The binder covers a largely helical surface of a bacterial DUF4325 domain-containing protein, where hydrophobic side chains lie among serines and asparagines, and extends onto the target's C-terminal tail. It is a nanobody, numbered here sequentially along the chain and not by an antibody scheme. All structures and effects on binding below are a prediction model's presumably reasonable guesses, not measurements.

Target sequence: MNTIIISQFSNEAASKTKGLILREHIEKFLSANEECITVDFKGITRFASPFFNNSFSALALIYGFSVIRSIHLINIDEVGRMTYETSLSNAEMVSDHPEQINQINQIIENTPKKVML

Starting nanobody: QWQLVESGGGLVQAGGSLRLSCTASGFSDDMELMGWYRQTAGNEREWVAFILFGVAPFYADSVKGRFTISRDNAKNTVYLQMNSLKPEDTAVYYCATVIFVGGNPGSYYSYWGQGTPVTVSS

The predicted pose of the binder on its target:
């Protein structure tokens, strides 16, 4: 059984630190060629992109997006699923069309600098 | 507050090498894309290389095979190793970071350093 239970190491799915821990757990299965990986979000109600960026999306850039999308997510609410999908979509867009970052940057060239509140 | 600080620019002969570094300070967990742009006089800035989530490097066609971007395991420092330099690589090199805004793909802010000049003589 290749199930990772997030509540065993975190009460949230929002931080980079906890995302990196999840990445280690998933990577152990991937490097061992384990199949049918499941991630269980039971009891988790806080979600943010740093968690997903530093777990699923980082691994998708290394192992492939189709491989990572085959991982089963259970007991995840609508906010969590949307955060997961947005994280993967952003990473995939950059990976597929790196030249388009140039075009997008032209749009925000006058963005505030120095300080982020 | 946060800043981007570049170093490592200078004068080098064609065929030579330089290593640029950029340290980001004060950033939150949301800073996921760092990279390098360059600008010659009278032209728009052009993309050179970036690294996504510290794991995935991407390069412009004009520098592939000659430049290498990497991120320090100690965090928040990005390097651009520039080998086999050509006079066409002469430019001011800017460190930049891109932060995705909200959950909408393609929406982001970018922030830039002050730039470090690189001159490649023939």
């Amino acid at each position: 059984m290749n199930t990772i239970i997030i509540s065993q190491f975190s009460n949230e799915a929002a931080s980079k630190t906890k995302g990196l821990i999840l990445r280690e757990h998933i990577e152990k299965f991937l490097s061992a060629n384990e199949e049918c990986i499941t991630v269980d979000f039971k009891g988790i109600t806080r979600f943010a992109s740093p968690f997903f960026n530093n777990s699923f999306s980082a691994l998708a850039l290394i192992y492939g997006f189709s491989v990572i999308r085959s991982i089963h997510l259970i007991n995840i609410d609508e906010v969590g699923r949307m955060t997961y999908e947005t994280s993967l979509s952003n990473a995939e867009m950059v990976s597929d069309h790196p030249e388009q970052i140039n075009q997008i940057n032209q749009i925000i060239e006058n963005t505030p600098k120095k300080v982020m509140l | 507050q946060w800043q981007l600080v570049e170093s490592g620019g200078g004068l080098v002969q064609a065929g030579g090498s330089l290593r640029l570094s950029c340290t980001a300070s004060g950033f939150s967990d949301d800073m996921e894309l760092m990279g390098w742009y360059r600008q010659t006089a009278g032209n728009e800035r052009e993309w050179v290389a970036f690294i996504l989530f510290g794991v995935a490097p991407f390069y412009a066609d004009s520098v592939k095979g000659r430049f290498t971007i990497s991120r320090d395991n100690a965090k928040n420092t990005v390097y651009l190793q520039m080998n086999s330099l050509k006079p066409e690589d002469t430019a001011v090199y800017y460190c930049a970071t891109v932060i995705f805004v909200g959950g909408n793909p393609g929406s982001y802010y970018s922030y830039w350093g002050q730039g470090t000049p690189v001159t490649v003589s023939s």

Each trial makes replacements in the template, the best design so far, and these carry forward only where stated.

## Trial 1: positions 32 and 58

Leucine goes in place of Glu32 in CDR1, and valine in place of Phe58 in CDR2. The glutamate grazes target Asn53, while the phenylalanine rests on target Ser95 and Pro98.

The pair is predicted to diminish binding sharply. No reliable pose emerges, so either the lost ring or the lost polar group could be responsible.

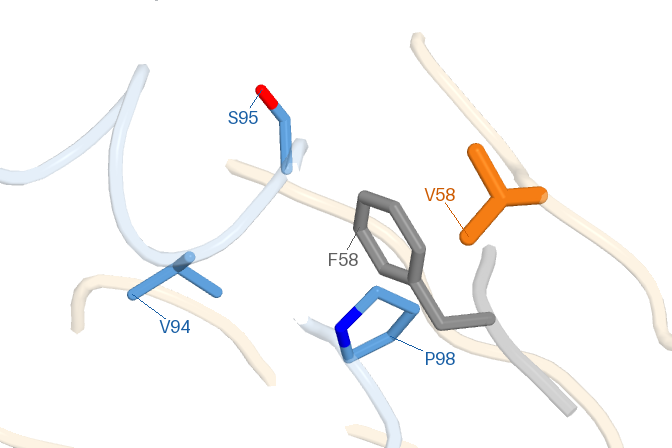
Valine in place of Phe58 near target Ser95 and Pro98, with the old side chain gray, the new one orange and target residues blue. Dashes in these pictures mark polar contacts in a single prediction; the text goes by what most predictions agree on, which may be fewer bonds.

## Trial 2: positions 105 and 108

CDR3 takes valine in place of Pro105, which brushes target Asn90, and tryptophan in place of Tyr108, which lies against target Ile104 and Ile108.

By the model, this design is more likely to bind, and it becomes the template. Val105 meets target Met93. Trp108 spreads over target Met93, Val94, Gln100, Ile101 and Ile104, and its backbone hydrogen-bonds to that of target Asn105. Broader hydrophobic cover may explain the gain, though neither replacement is isolated.

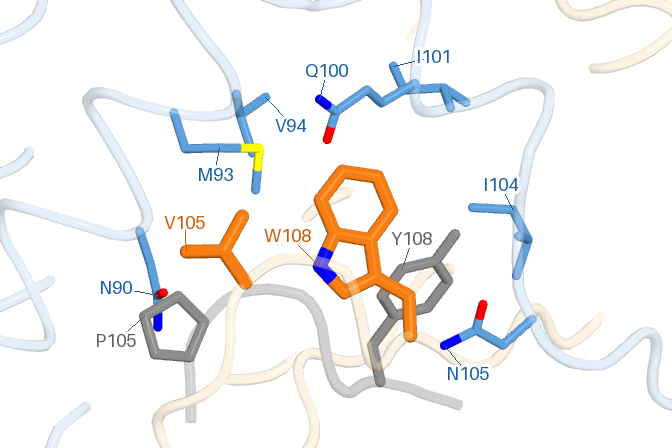
Tryptophan in place of Tyr108 and valine in place of Pro105, near target Met93, Val94 and Ile104.

## Trial 3: positions 58 and 108

This trial puts lysine in place of Phe58, over target Ser95 and Pro98, and alanine in place of Trp108, on the patch around target Met93 and Ile101.

Binding is predicted to diminish. The pose shifts, Lys58 hydrogen-bonds to the backbone of target Ser95 but leaves the proline, and Ala108 keeps only target Ile104. The new bond probably cannot repay the lost packing.

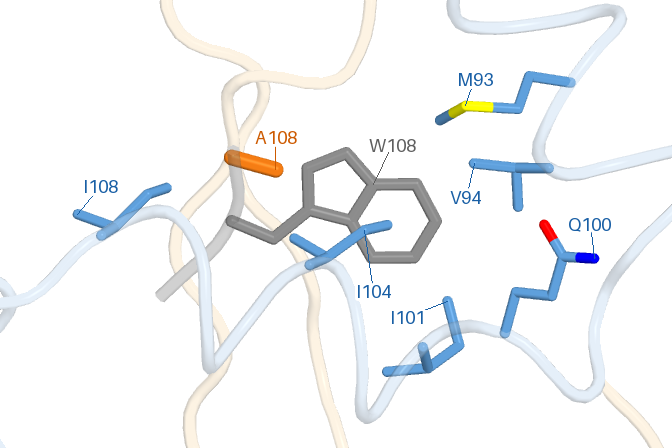
Alanine in place of Trp108, near target Met93, Ile101 and Ile104.

## Trial 4: position 100

Asparagine stands in place of Phe100, a CDR3 residue pressed against target Asn90 and Val94.

This alone makes the nanobody far less likely to bind, by the model. Asn100 finds no lasting partner, the pose moves, and binder Val105 and Trp108 both leave target Met93. A small amide apparently cannot cover the surface that the ring buries.

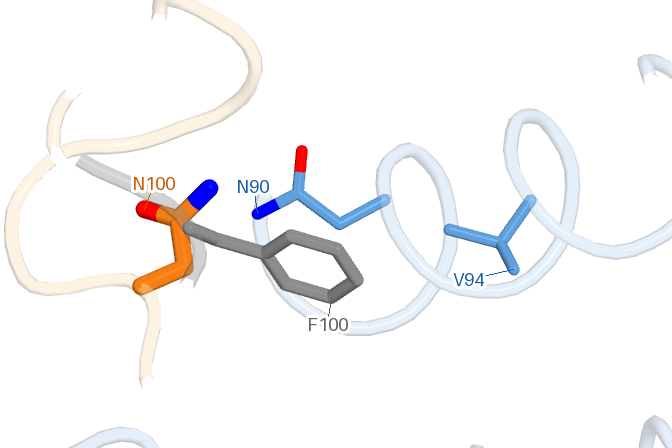
Asparagine in place of Phe100, near target Asn90 and Val94.

## Trial 5: positions 52, 100 and 110

The replacements are glutamate in place of Leu52 in CDR2, and in CDR3 arginine in place of Phe100 and glycine in place of Ser110. Leu52 touches target Leu61, Ala91 and Val94, and Phe100 target Asn90 and Val94. Ser110 contacts target Ile104 and pairs backbones with target Gln106 and Ile108.

The model predicts greatly diminished binding and gives no trustworthy pose. Burying charges around target Val94 is a likely cost.

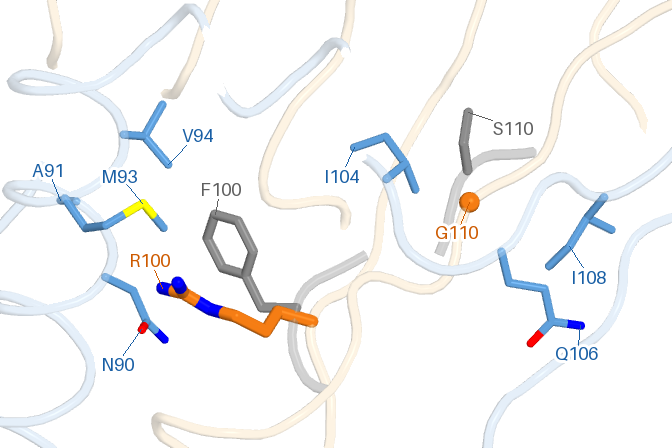
Arginine in place of Phe100 and glycine in place of Ser110, overlaid on the template's pose near target Val94 and Ile104.

## Trial 6: positions 53 and 102

Valine goes in place of Phe53, whose CDR2 ring touches target Asn53, Ser57, Leu61 and Ala91. Glutamate goes in place of Gly102, a CDR3 residue without stable contacts.

The variant is much less likely to bind, by the model, and cannot be placed with confidence. Valine may be too short to fill the ring's space, or the loop may need glycine's flexibility.

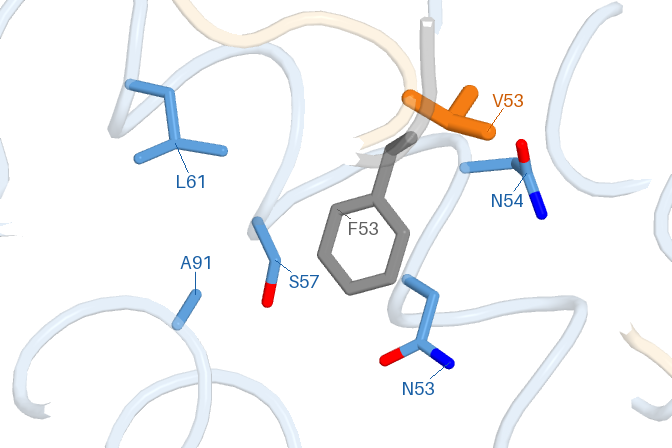
Valine in place of Phe53, overlaid on the template's pose near target Asn53, Ser57 and Leu61.

## Trial 7: positions 52 and 53

CDR2 receives lysine in place of Leu52 and glutamine in place of Phe53. Both old residues sit against target Leu61 and Ala91.

Together the replacements are predicted to diminish binding severely. The pose is uncertain, but polar side chains would presumably shed water on this hydrophobic patch for little return.

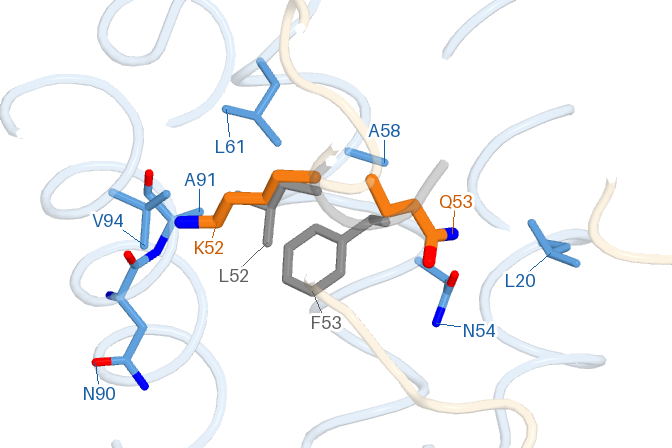
Lysine in place of Leu52 and glutamine in place of Phe53, overlaid on the template's pose near target Leu61 and Ala91.

## Trial 8: positions 58, 108 and 109

This variant has leucine in place of Phe58, tyrosine in place of Trp108 and lysine in place of Tyr109. Phe58 covers target Ser95 and Pro98, Trp108 the patch around target Met93, and Tyr109 target Gln106, Ile108 and Val115.

It is less likely to bind, by the model. Leu58 keeps only target Ser95, Tyr108 keeps target Ile101 and Ile104, and Lys109 holds nothing steadily. Packing thins at every replaced site, so any could contribute.

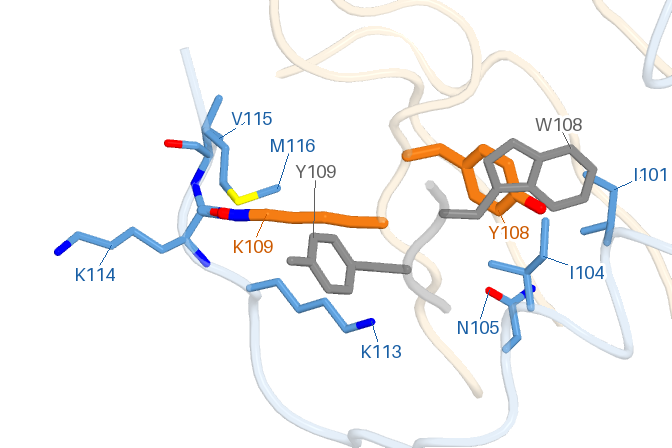
Tyrosine in place of Trp108 and lysine in place of Tyr109, near target Ile101, Ile104 and Val115.

## Trial 9: positions 29, 30 and 55

CDR1 takes tyrosine in place of Asp29, which touches target Lys16, and threonine in place of Asp30, which skims target Pro50. CDR2 takes glutamine in place of Val55, which contacts target Ala58, Leu61 and Ile62.

Predicted binding diminishes steeply, leaving no dependable pose. Removing negative charge near the lysine and bringing an amide onto hydrophobic residues are both plausible causes.

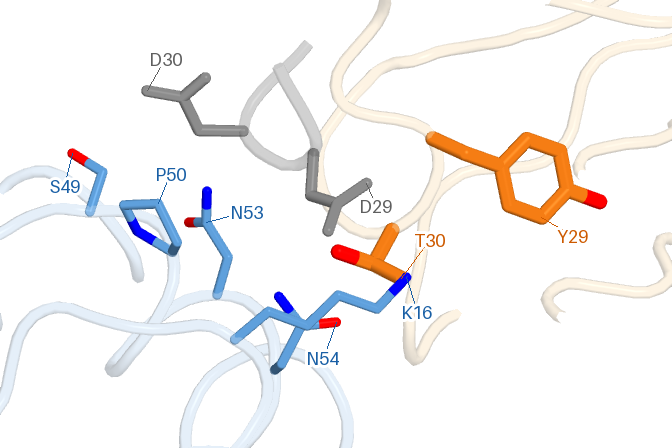
Tyrosine in place of Asp29 and threonine in place of Asp30, overlaid on the template's pose near target Lys16 and Pro50.

## Trial 10: position 32

Aspartate goes in place of Glu32, which has no consistent target contact in the template.

The replacement is predicted to boost binding and is carried forward. Asp32 hydrogen-bonds to target Asn53, perhaps because the shorter side chain holds its carboxylate more steadily. The pose also shifts, moving binder Val105 from target Met93 to target Thr86 and Ser89, so the bond may be only part of the reason.

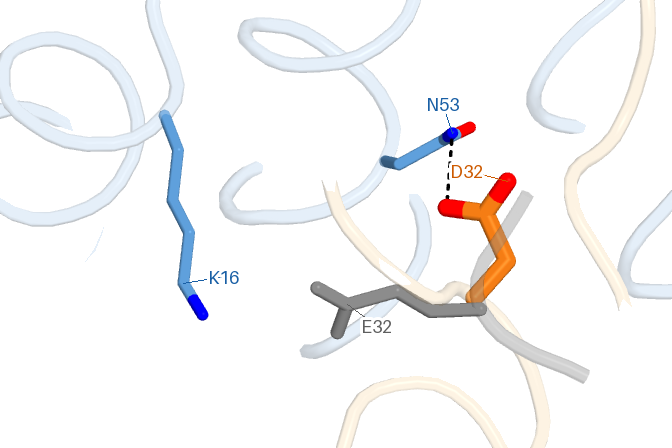
Aspartate in place of Glu32, near target Lys16 and Asn53.

## Trial 11: positions 58 and 107

Tyrosine appears both in place of Phe58, on target Ser95 and Pro98, and in place of Ser107, a CDR3 residue just reaching target Ile108.

The model finds this design less likely to bind. Tyr58 keeps the same partners and Tyr107 has no regular one, so the contacts do not clearly explain the loss.

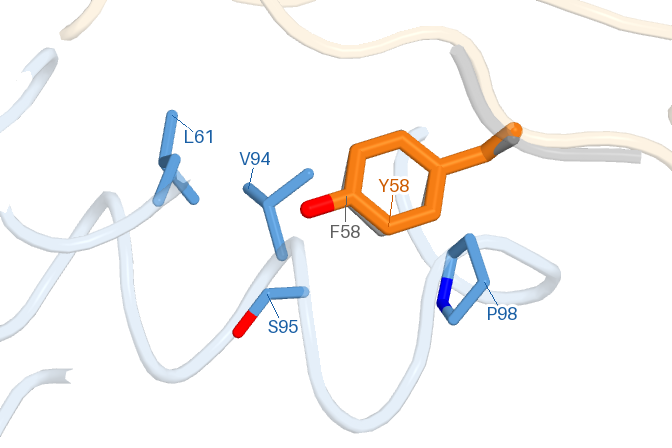
Tyrosine in place of Phe58, near target Ser95 and Pro98.

## Trial 12: positions 52 and 105

Isoleucine goes in place of Leu52, now against target Leu61 and Val94, and tyrosine in place of Val105, against target Thr86 and Ser89.

The combination is predicted to diminish binding greatly. Ile52 retains its partners, but Tyr105 only grazes target Asn90, which loses its hydrogen bond to the backbone of binder Gly106. The bulky ring may unseat the loop, although isoleucine's different branching could also matter.

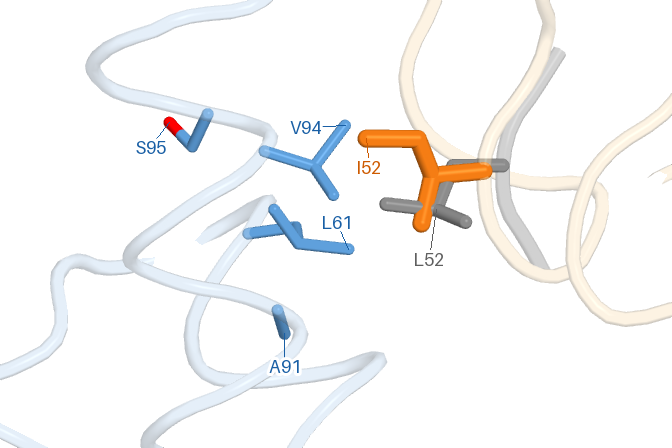
Isoleucine in place of Leu52, near target Leu61 and Val94.

## Trial 13: positions 30, 110 and 111

This trial puts glycine in place of Asp30, lysine in place of Ser110 and alanine in place of Tyr111. Asp30 now touches target Lys16, Ser110 skims the target's tail, and Tyr111 rests on target Pro112.

Binding becomes far less likely, by the model. In a shifted pose, Lys110 hydrogen-bonds to the backbone of target Ile101 and Ile104, while Gly30 and Ala111 lose steady contact. Those losses may outweigh the new bonds.

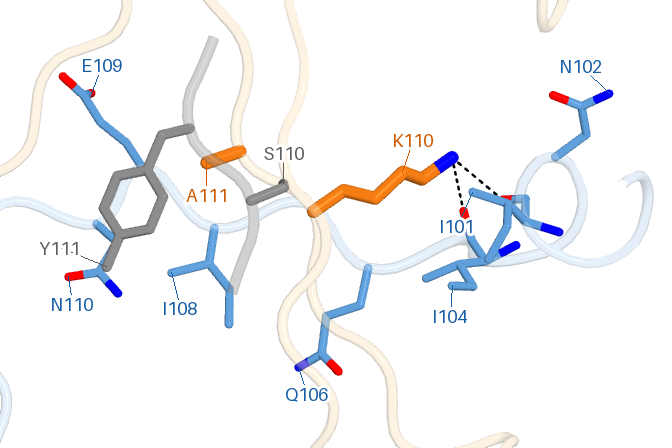
Lysine in place of Ser110 and alanine in place of Tyr111, near target Ile101 and Ile104.

## Trial 14: position 56

CDR2 gets leucine in place of Ala56, which lies against target Leu61.

This single replacement is predicted to diminish binding sharply. Leu56 touches the same residue, but the pose moves and binder Tyr37 leaves target Asn102. There is probably room here only for a small side chain.

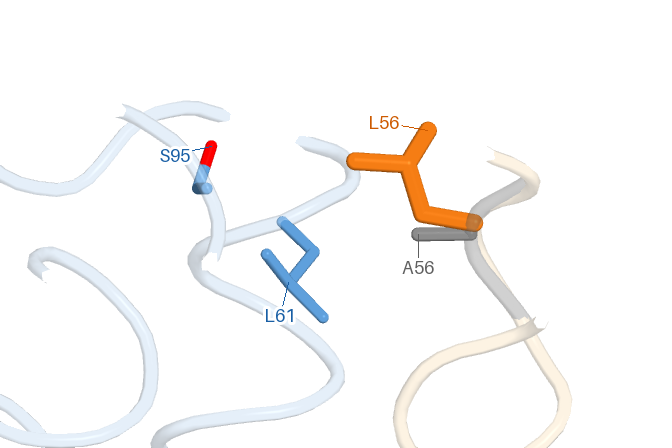
Leucine in place of Ala56, near target Leu61 and Ser95.

## Trial 15: positions 28, 107 and 108

The replacements are asparagine in place of Ser28, aspartate in place of Ser107 and tyrosine in place of Trp108. Ser28 in CDR1 has no stable contact, and Ser107 brushes target Ile108. Trp108 covers target Met93, Ile101 and Ile104 and hydrogen-bonds to target Asn105.

The set is predicted to boost binding and enters the template. Neither Asn28 nor Asp107 engages the target steadily. Tyr108 lies against target Asn102 and hydrogen-bonds to its backbone, and framework Trp112 joins it there. This new grip may help, but tyrosine also appears in the loss in trial 8, so its value may depend on context.

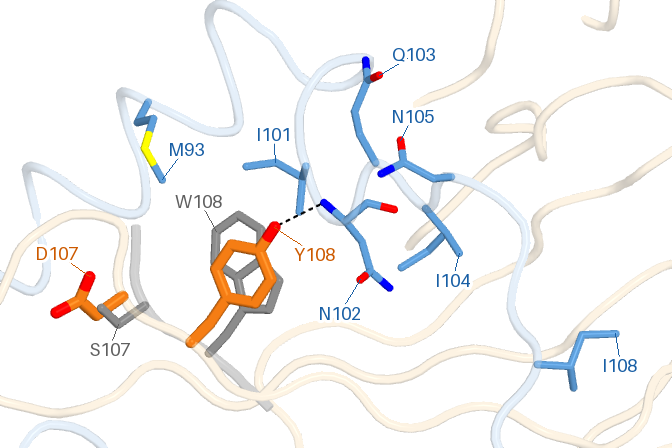
Tyrosine in place of Trp108 and aspartate in place of Ser107, near target Ile101, Asn102 and Ile104.

## Trial 16: position 58

Leucine in place of Phe58 now comes alone, removing the ring from target Ser95 and Pro98.

By the model, the nanobody is much less likely to bind. The pose shifts, and Leu58 keeps the serine but loses the proline. Aromatic rings often stack well on proline, which may explain the preference.

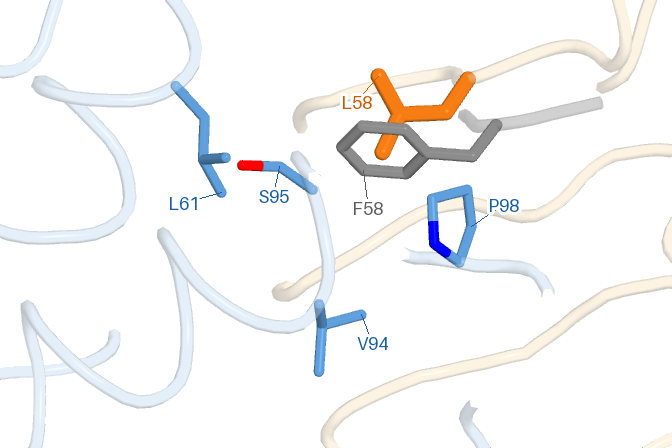
Leucine in place of Phe58, near target Ser95 and Pro98.

## Trial 17: positions 58 and 106

Leucine in place of Phe58, again at target Ser95 and Pro98, accompanies arginine in place of Gly106, whose backbone in CDR3 hydrogen-bonds to target Asn90.

Binding is predicted to diminish greatly. Leu58 retains both partners, but Arg106 loses the bond and merely grazes target Ile104 and Ile108. As the pose shifts, binder Asp32 also loses its bond to target Asn53. Leucine alone is already costly, so arginine's share is unclear.

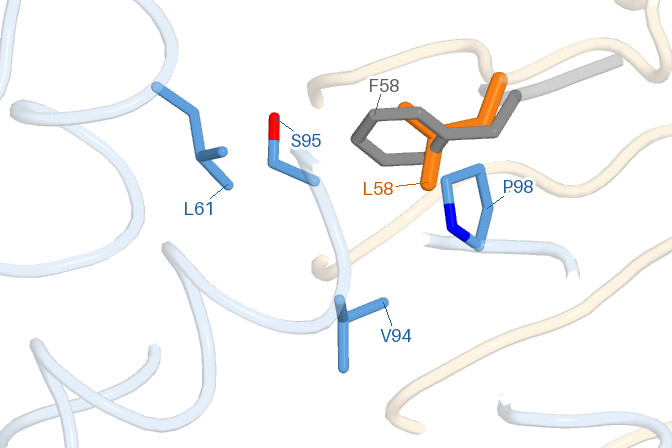
Leucine in place of Phe58, near target Val94, Ser95 and Pro98.

## What the target wants

The best design comes from trial 15 and is far more likely to bind than the start, by the model, with a confidently predicted interface. It carries Asn28, Asp32, Val105 and Asp107, while position 108 is back to tyrosine.

Final nanobody: QWQLVESGGGLVQAGGSLRLSCTASGFNDDMDLMGWYRQTAGNEREWVAFILFGVAPFYADSVKGRFTISRDNAKNTVYLQMNSLKPEDTAVYYCATVIFVGGNVGDYYSYWGQGTPVTVSS

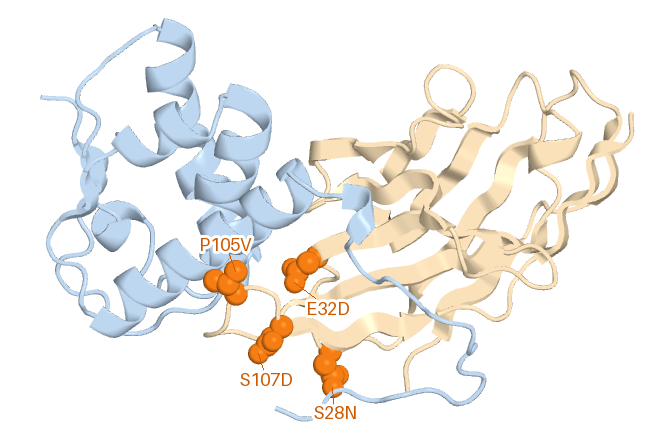
The final complex, with the target pale blue, the binder pale orange and side chains that differ from the start as orange spheres.

The predictions favor a hydrophobic core, with binder Leu52, Phe53 and Val55 around target Leu61, Phe58 on target Pro98, and Phe100 on target Asn90 and Val94. Single replacements support phenylalanine at 58 and 100 and a small residue at 56. The evidence for 52, 53 and 55 comes only from combinations.

At the rim, they favor a short acid at 32 to bond with target Asn53. Less certainly, they favor a compact valine at 105, glycine at 106 against target Asn90, and an aromatic residue at 108. By the model, the things to avoid are charged or polar groups in the core, the loss of its rings, and added bulk at 56 and perhaps 105.